The starting design is a 114-residue nanobody (VHH) that sits against the helices of a CP12 domain-containing protein from Leptolyngbya. All structures and binding effects described here come from computational prediction, not laboratory tests.

Target sequence, possibly one domain of the protein: MAHATGNVTIEQRLNTLIESAHDVCSTNGTISDDCAAAWDAVEEVQAEISHRRSAVKTSLTVFCDDNPDAPECRIYDV

Starting nanobody: QVQLVESGGGLVQVGGSLRLSCVVSGSIFSNYHIGWYRQAPGKRREMVADILSSGKTGYAGSVKGRFTISRDNAKKTSYLQMNNVKPEDTGVYYCRLFYYETYWGQGTQVTVSS

Structure prediction before any mutation:
């Protein structure tokens, strides 16, 4: 079942940007400023993915401080 | 741990051919994209070719019609076939594996002599 929604996941953004970078670099040349900018956009999303993974870990740490017996907190140290 | 090892570099005469290989160790490969880049001394590393996980390929204008990128997902390997090489093709060639993260090989030297 395909979702036809306005919500775009960060994975979908990454896929779109990689395809765009590939196409721009093929069309405008691999040494063009447009090609360099397209790959910079990919790197920005890669950095955002890393940031979101860090934020999730922080949220889990706070939750586990308040709920030390919860199953998802098995590896939590205090 | 993901590691990329390039091989196949060396000395080649102008107009000759050389095939580079990039072997990926570790659990990831099939959903990742592959690029080949090169760097001459004192210059920026530049993209030479890429091949997406879909198999879609792209090339720098300076190598179109002379170089061919390919991938073999079963062997976790990418190849860069270099034909009709020119002096400006001299440099260190790097393999890049990328999707959520980017991984680089250590590079292999290609030297084109007249």
């Amino acid at each position: 079942m395909a979702h036809a929604t306005g919500n775009v996941t960060i994975e979908q953004r990454l896929n779109t940007l990689i395809e765009s970078a590939h196409d721009v670099c093929s069309t405008n040349g691999t040494i063009s400023d447009d090609c360099a900018a397209a790959w910079d956009a990919v790197e920005e999303v890669q950095a955002e993915i890393s940031h979101r993974r860090s934020a999730v870990k922080t949220s889990l740490t706070v939750f586990c401080d308040d709920n030390p017996d919860a199953p998802e907190c098995r590896i939590y140290d205090v | 741990q993901v590691q990329l090892v390039e091989s196949g570099g060396g000395l080649v005469q102008v107009g000759g051919s050389l095939r580079l290989s990039c072997v990926v160790s570790g659990s990831i490969f099939s959903n990742y994209h592959i690029g080949w880049y090169r760097q001459a001394p004192g210059k920026r590393r530049e993209m030479v070719a890429d091949i997406l996980s879909s198999g879609k390929t792209g090339y720098a204008g300076s190598v179109k019609g002379r170089f061919t990128i390919s991938r073999d997902n079963a062997k976790k390997t990418s190849y860069l076939q270099m034909n009709n090489v020119k002096p400006e093709d001299t440099g260190v060639y790097y393999c890049r594996l990328f999707y959520y993260e980017t991984y680089w090989g250590q590079g292999t030297q290609v030297t084109v002599s007249s």

Numbering runs sequentially along each chain, without an antibody scheme. In CDR3, Phe98 lies against the target's Ile18 and Trp39. Tyr99 covers target Leu14, Asn15 and Ile18, hydrogen-bonds to Glu11 and Asn15, and makes a backbone hydrogen bond with Gln46. Tyr100 meets target Glu11, Leu14 and Ile49, while Thr102 hydrogen-bonds to Gln46.

CDR2 surrounds the target's His22 with Asp50, Leu52, Lys56 and the Thr57 backbone, and Lys56 also forms salt bridges with target Glu19 and Asp23. His33 of CDR1 touches target Ile18, and framework Met47 and Ala60 reach the target's loop at Thr30. Each variant is made from, and compared with, the best design so far, called the parent.

## Variant 1: L52F/Y100F

Owing to L52F/Y100F, the complex is predicted to weaken. In the parent, Leu52 rests against target His22 and Tyr100 hydrogen-bonds to target Glu11. Phenylalanine adds bulk at the first site and removes the bonding hydroxyl at the second. Either could matter, but the variant cannot be placed reliably, so its contacts are unknown. The starting design remains the parent.

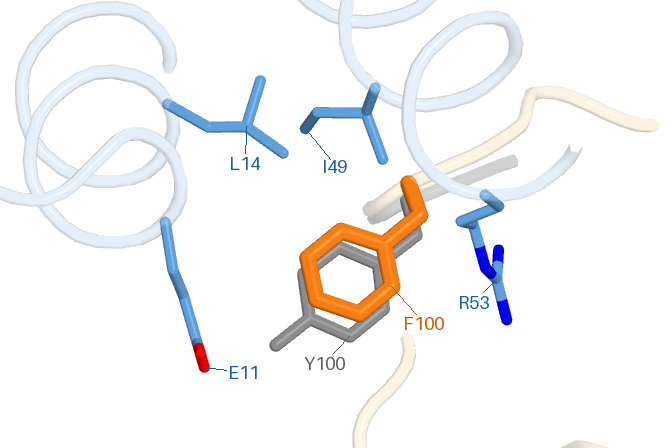
Y100F beside target Glu11, Leu14, Ile49 and Arg53, with the old side chain gray, the new one orange and target residues blue. Dashes in these pictures mark polar contacts in a single prediction; some don't hold up in repeat predictions, and the text doesn't count them.

## Variant 2: D50T/L52H

In comparison to the parent, the binder carrying D50T/L52H shows a large loss of predicted affinity. Both positions face target His22, Asp50 through a hydrogen bond and Leu52 through nonpolar contact. Threonine lacks the carboxylate and histidine is more polar than leucine, so both interactions may suffer. No dependable binding mode emerges, and the pair is dropped.

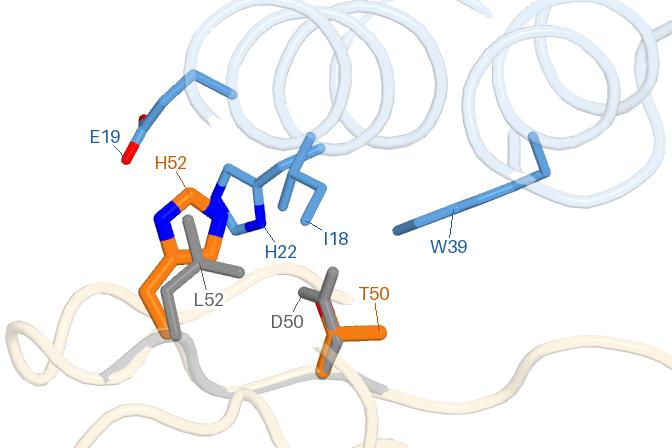
D50T/L52H, laid onto the parent's pose, near target Ile18, Glu19, His22 and Trp39.

## Variant 3: D50Q/F98L

For D50Q/F98L, the prediction is that binding is sharply down. Glutamine is longer than Asp50 and neutral, which could upset the hydrogen bond to target His22. Leucine offers target Ile18 and Trp39 less surface than the Phe98 ring. With the variant's position uncertain, neither explanation can be checked, and the parent stands.

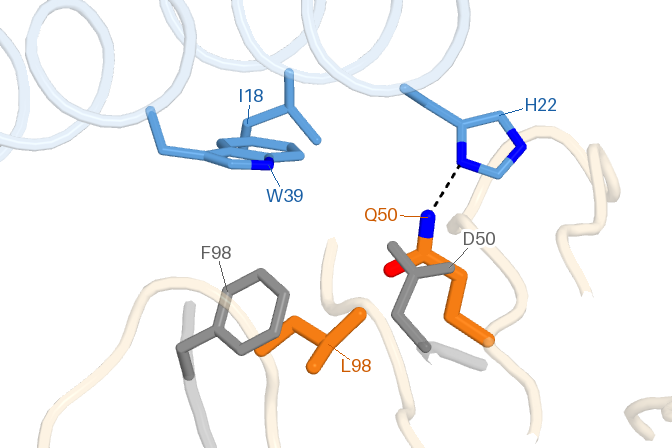
D50Q/F98L with target Ile18, His22 and Trp39.

## Variant 4: F98T/Y100W

If F98T/Y100W is applied to the binder, binding is expected to go up. Thr98 gives up phenylalanine's contact with target Ile18, keeps Trp39 and adds a hydrogen bond to Gln46. Trp100 loses tyrosine's hydrogen bond to target Glu11 but still lies against Glu11, Leu14 and Ile49. The binder's Arg96 now reaches target Trp39 too.

A small hydroxyl side chain plausibly suits a spot between an aromatic ring and an amide, while the broad indole may cover the nonpolar patch better. Neither replacement is tested alone, so the credit belongs to the pair. This variant becomes the parent.

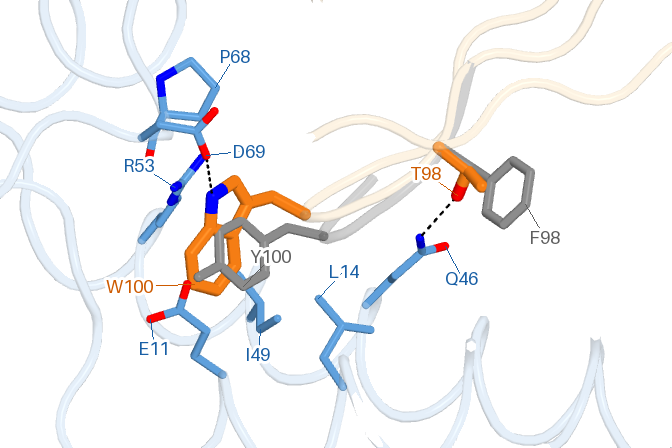
F98T/Y100W, with the old binder laid onto the new pose, near target Glu11, Leu14, Gln46, Ile49 and Arg53.

## Variant 5: H33F/W100Y

H33F/W100Y is computed to be a large regression from the parent. Phe33 keeps histidine's contact with target Ile18 and adds Trp39, and Tyr100 restores the hydrogen bond to target Glu11. The binder's Leu52 and Tyr99 also gain contacts.

However, binder Met47 loses its backbone hydrogen bond with target Thr30 and its contact with Trp39, and Lys56 loses its salt bridge to target Glu19. These losses may outweigh the local gains. The parent is kept.

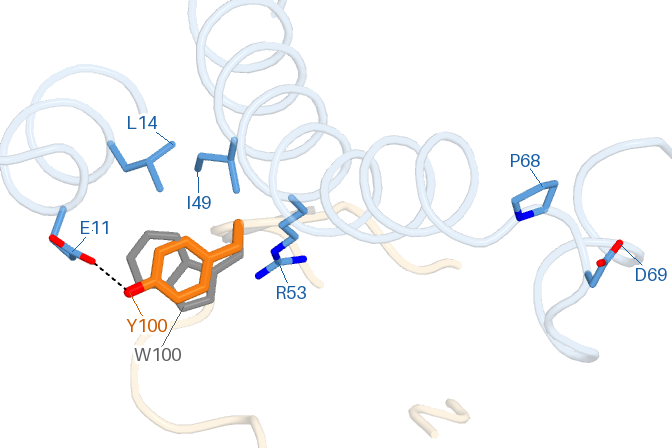
W100Y among target Glu11, Leu14, Ile49 and Arg53.

## Variant 6: T102K/Y103H

In the T102K/Y103H variant, predicted recognition of the target is much poorer than in the parent. Thr102 hydrogen-bonds to target Gln46, whereas neighboring Tyr103 has no lasting target contact. A long, charged lysine may be unable to reproduce threonine's short-range bond, though His103 could also disturb the loop. The variant finds no reliable placement and is set aside.

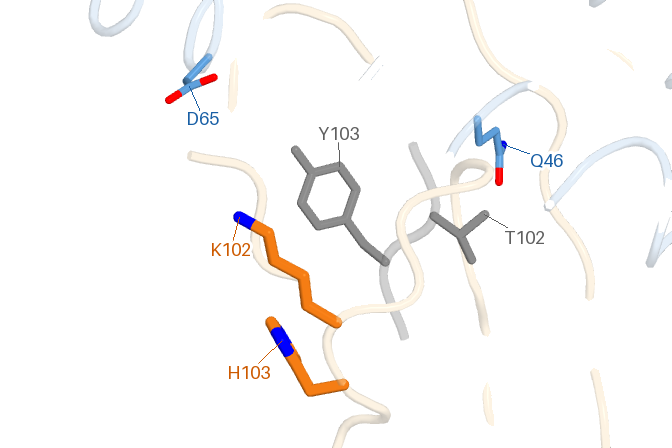
T102K/Y103H, laid onto the parent's pose, with target Gln46 and Asp65.

## Variant 7: D50N/Y59Q

Owing to D50N/Y59Q, the modelled complex weakens greatly. The parent's Asp50 both touches and hydrogen-bonds to target His22, while Tyr59 only grazes target Thr30. Asparagine keeps aspartate's shape but changes its charge and bonding pattern, and glutamine removes a ring from the edge of CDR2. The binding mode becomes uncertain and the two effects cannot be separated. Neither replacement is kept.

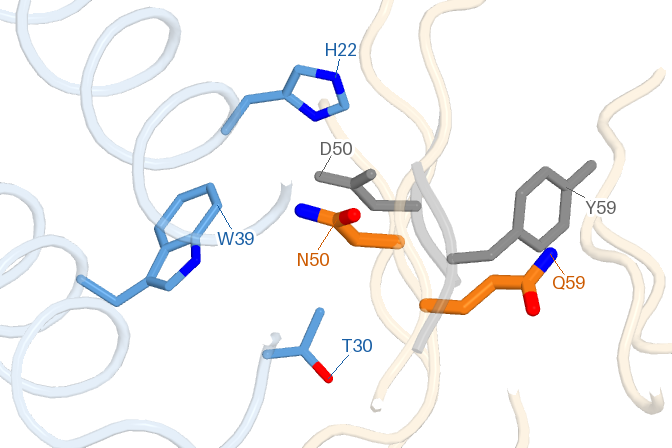
D50N/Y59Q near target His22, Thr30 and Trp39.

## Variant 8: Y99R/W100V

Compared with the parent, the binder carrying Y99R/W100V shows a large drop in expected affinity. Tyr99 spans target Leu14, Asn15 and Ile18 and hydrogen-bonds to Glu11 and Asn15, with Trp100 covering the adjoining patch. Removing both rings and bringing a charge near leucine and isoleucine probably leaves this surface poorly matched. No trustworthy pose is available to confirm that, and the parent stays.

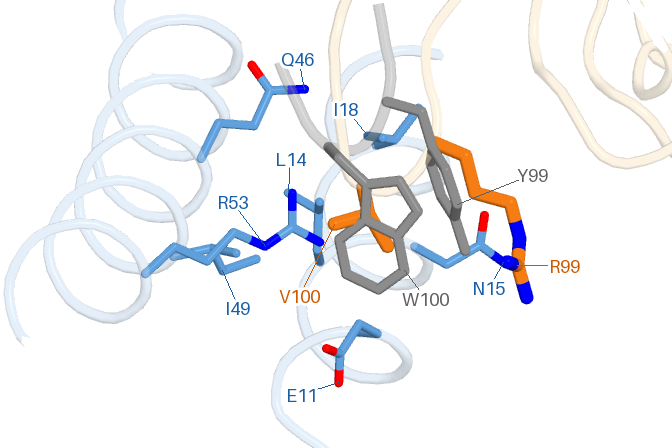
Y99R/W100V facing target Glu11, Leu14, Asn15, Ile18, Gln46, Ile49 and Arg53.

## Variant 9: W100Y/E101S

The computed call for W100Y/E101S is that binding is far down. Tyrosine presents a smaller ring to target Leu14 and Ile49. Serine removes the charge with which the parent's Glu101 forms a salt bridge to target Arg53. Both changes could loosen the tip of CDR3, but the variant's contacts cannot be read with confidence. It is not carried forward.

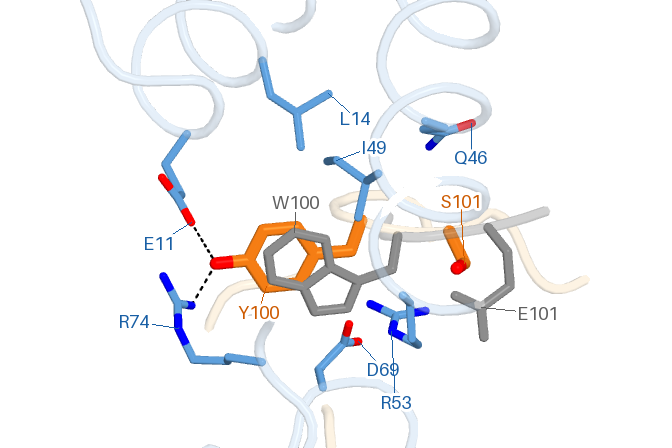
W100Y/E101S with target Glu11, Leu14, Ile49 and Arg53.

## Variant 10: H33L/Y99S

If H33L/Y99S is applied, binding is predicted to fall steeply. His33 and Tyr99 both touch target Ile18 in the parent. Leucine could in principle keep such a contact, but serine is too short to replace tyrosine's coverage or its reach to target Glu11. That makes Ser99 a plausible cause, although it is not isolated and the pose is unresolved. The parent is unchanged.

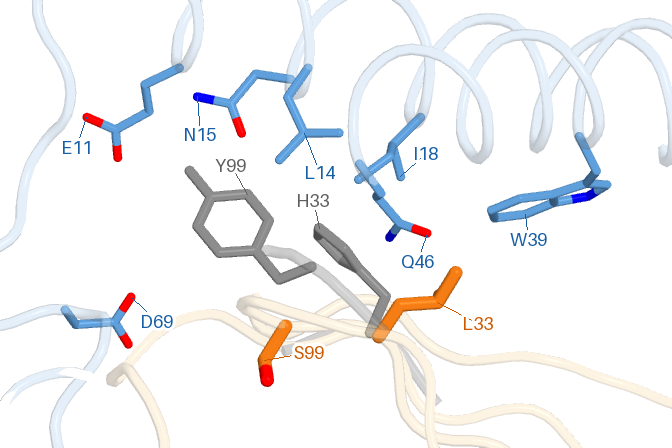
H33L/Y99S, laid onto the parent's pose, near target Glu11, Leu14, Asn15, Ile18 and Trp39.

## Variant 11: Y32R/L52F

Y32R/L52F marks a large predicted regression from the parent. Tyr32 makes no consistent target contact, so arginine there might act through the shape or charge of CDR1. Phe52 again puts a ring where leucine meets target His22. As in variant 1, no convincing placement results, which hints at crowding without proving it. Both replacements are discarded.

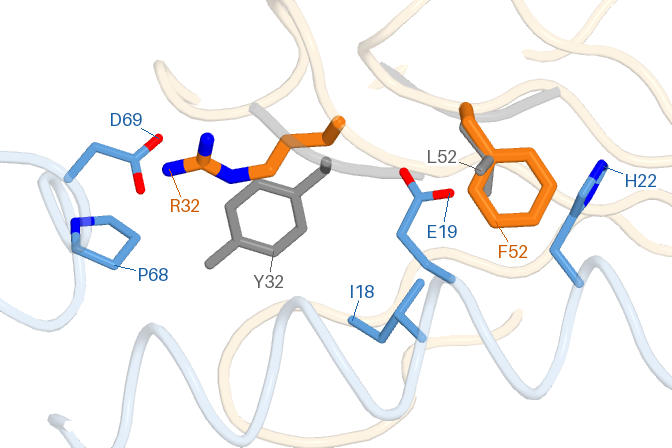
Y32R/L52F, laid onto the parent's pose, with target Ile18, Glu19 and His22.

## Variant 12: I28Y/W100Y

In the I28Y/W100Y variant, modelled recognition of the target is far poorer than in the parent. Position 28 of CDR1 has no persistent target contact with either side chain. Tyr100 hydrogen-bonds to target Glu11 and touches Leu14, Ile49 and Arg53, while the binder's Tyr99 loses target Ile18.

These modest changes do not explain so large a drop. Still, every return from tryptophan to tyrosine has accompanied a setback, suggesting that the Glu11 bond is no substitute for the indole. The parent is retained.

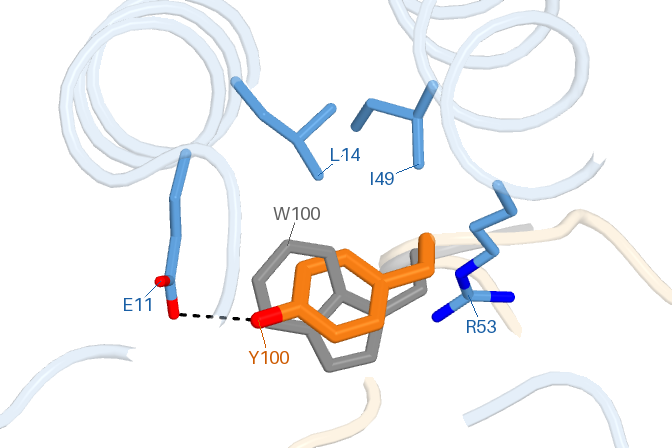
W100Y, with the old binder laid onto the new pose, beside target Glu11, Leu14, Ile49 and Arg53.

## Variant 13: N31T/Y99I

Owing to N31T/Y99I, the complex is expected to weaken markedly. Asn31 in CDR1 has no regular partner on the target. Isoleucine at 99 stays hydrophobic, but it has neither tyrosine's flat ring nor a hydroxyl for target Glu11 and Asn15. The variant cannot be positioned with confidence, and hydrophobicity alone may not be enough at this site. The parent stands.

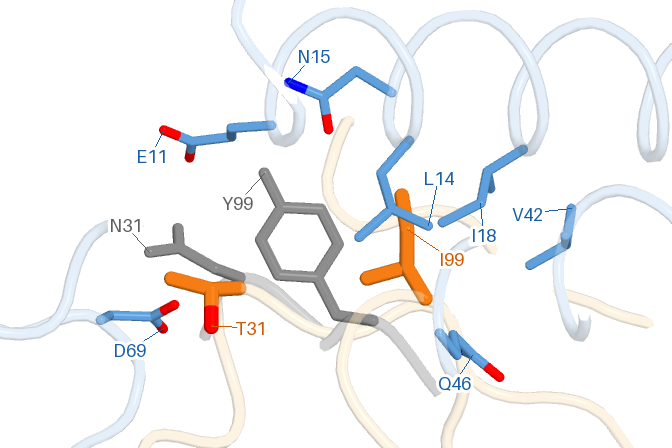
N31T/Y99I, laid onto the parent's pose, near target Glu11, Leu14, Asn15, Ile18 and Gln46.

## Variant 14: K56Y/W100Q

In comparison to the parent, the binder carrying K56Y/W100Q loses much of its predicted affinity. Tyrosine cannot form the salt bridges that Lys56 makes with target Glu19 and Asp23. Glutamine puts a polar amide where Trp100 covers target Leu14 and Ile49. CDR2 and CDR3 may therefore loosen together, though no reliable pose shows it. The pair is dropped.

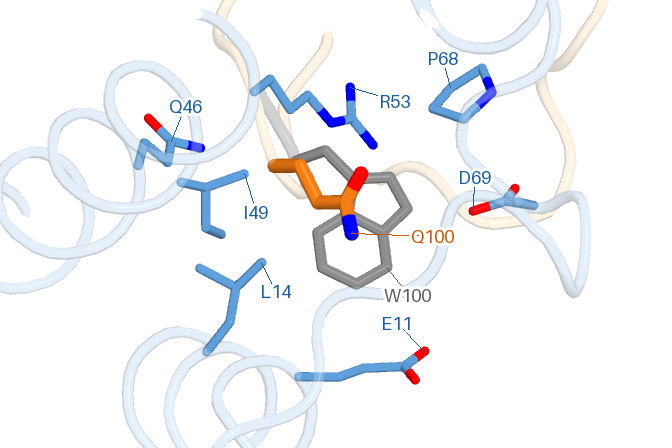
W100Q, laid onto the parent's pose, with target Glu11, Leu14, Ile49 and Arg53.

## Variant 15: Y32H/H33E

For Y32H/H33E, the prediction has binding heavily down. Of these CDR1 residues, only His33 steadily contacts the target, at Ile18. Glutamate would bring a negative charge to a nonpolar side chain on an already acidic target, a likely mismatch. The placement is uncertain and His32 may contribute as well. The parent stays.

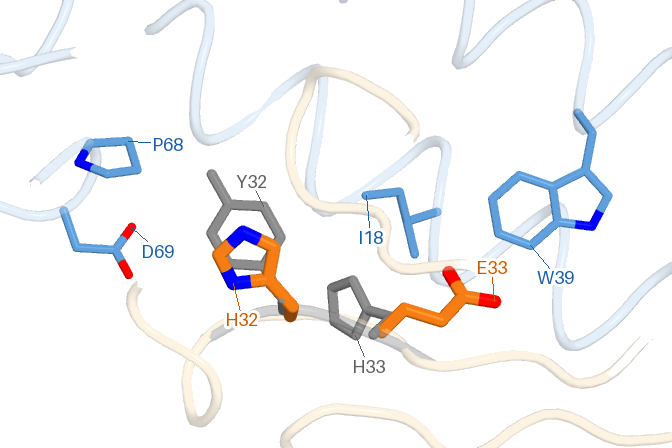
Y32H/H33E, laid onto the parent's pose, near target Ile18 and Trp39.

## Variant 16: I28M/E101N

If I28M/E101N is applied, computed binding goes down substantially. The binder shifts, and Met28 reaches target Asp69, whereas Ile28 had no stable contact. Asn101 loses glutamate's salt bridge to target Arg53 and only brushes Gln46. A methionine against an aspartate seems poor compensation for a charge pair, though the shift complicates that reading. The variant is set aside.

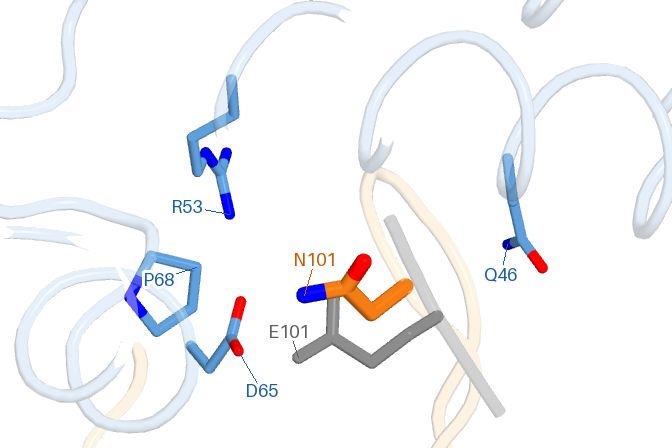
E101N with target Gln46, Arg53, Asp65 and Pro68.

## Variant 17: D50Y/W100V

D50Y/W100V is a predicted improvement on the parent. Tyr50 gives up aspartate's hydrogen bond to target His22 but lies against both His22 and Ser26. Val100 leaves target Glu11 and Leu14, keeps Ile49 and adds Arg53.

The whole binder shifts. His33 gains a hydrogen bond to target Asn15, and framework Arg44 reaches target Ile31. Met47 trades its nonpolar contacts with target Thr30 and Trp39 for His22, which Lys56 no longer touches.

Tyrosine may supply a broad surface that threonine, glutamine and asparagine could not, with compact valine suiting the new position. Valine also appears in the much weaker variant 8, so its value seems to depend on its neighbors. Both replacements are kept.

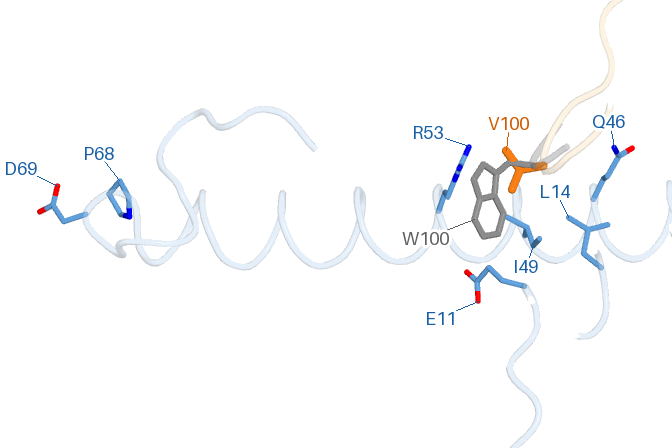
W100V among target Glu11, Leu14, Gln46, Ile49 and Arg53.

## The resulting design

The best design overall is variant 17, which carries D50Y/F98T/Y100V relative to the start. It is predicted to bind far better than the starting nanobody, although its modelled interface is only moderately certain.

Final sequence: QVQLVESGGGLVQVGGSLRLSCVVSGSIFSNYHIGWYRQAPGKRREMVAYILSSGKTGYAGSVKGRFTISRDNAKKTSYLQMNNVKPEDTGVYYCRLTYVETYWGQGTQVTVSS

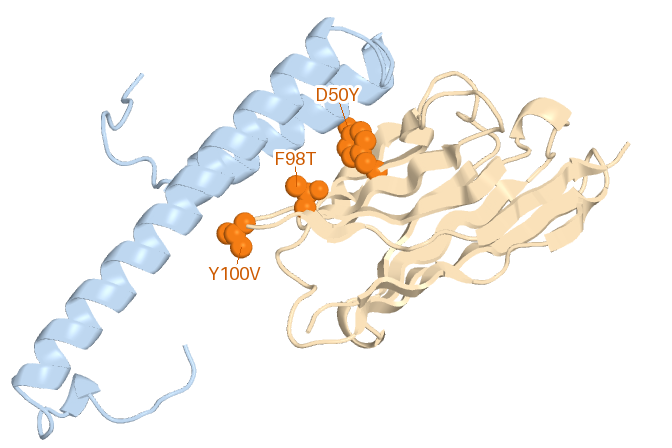
The final complex, with the target pale blue, the binder pale orange and side chains that differ from the start shown as orange spheres.

## What the target wants

The predictions favor broad coverage of the target's helical face, edged with polar contacts. In CDR3, that means Tyr99 over target Leu14 and Asn15, with a backbone bond to Gln46, and Thr102 also bonding to Gln46. Small Thr98 meets target Ile18 and Trp39, with Arg96 also against Trp39. Position 100 suits a hydrophobic side chain at target Ile49: tryptophan alongside Asp50, or valine alongside Tyr50.

Around target His22, the favored binder residues are aromatic Tyr50, aliphatic Leu52 and framework Met47, with positive Lys56 pairing with target Glu19. His33 offers a ring for target Ile18 and a hydrogen bond for Asn15. Binder Arg44 and the Met47 backbone hold the target's loop at Ile31 and Thr30.

The predictions disfavor variants that replace Tyr99, His33 or Leu52, remove the charge of Lys56 or Glu101, or put lysine at 102. They also disfavor a neutral, polar, nonaromatic residue at 50 and a return to tyrosine at 100. Every replacement was tried in a pair, so these preferences are inferences about combinations.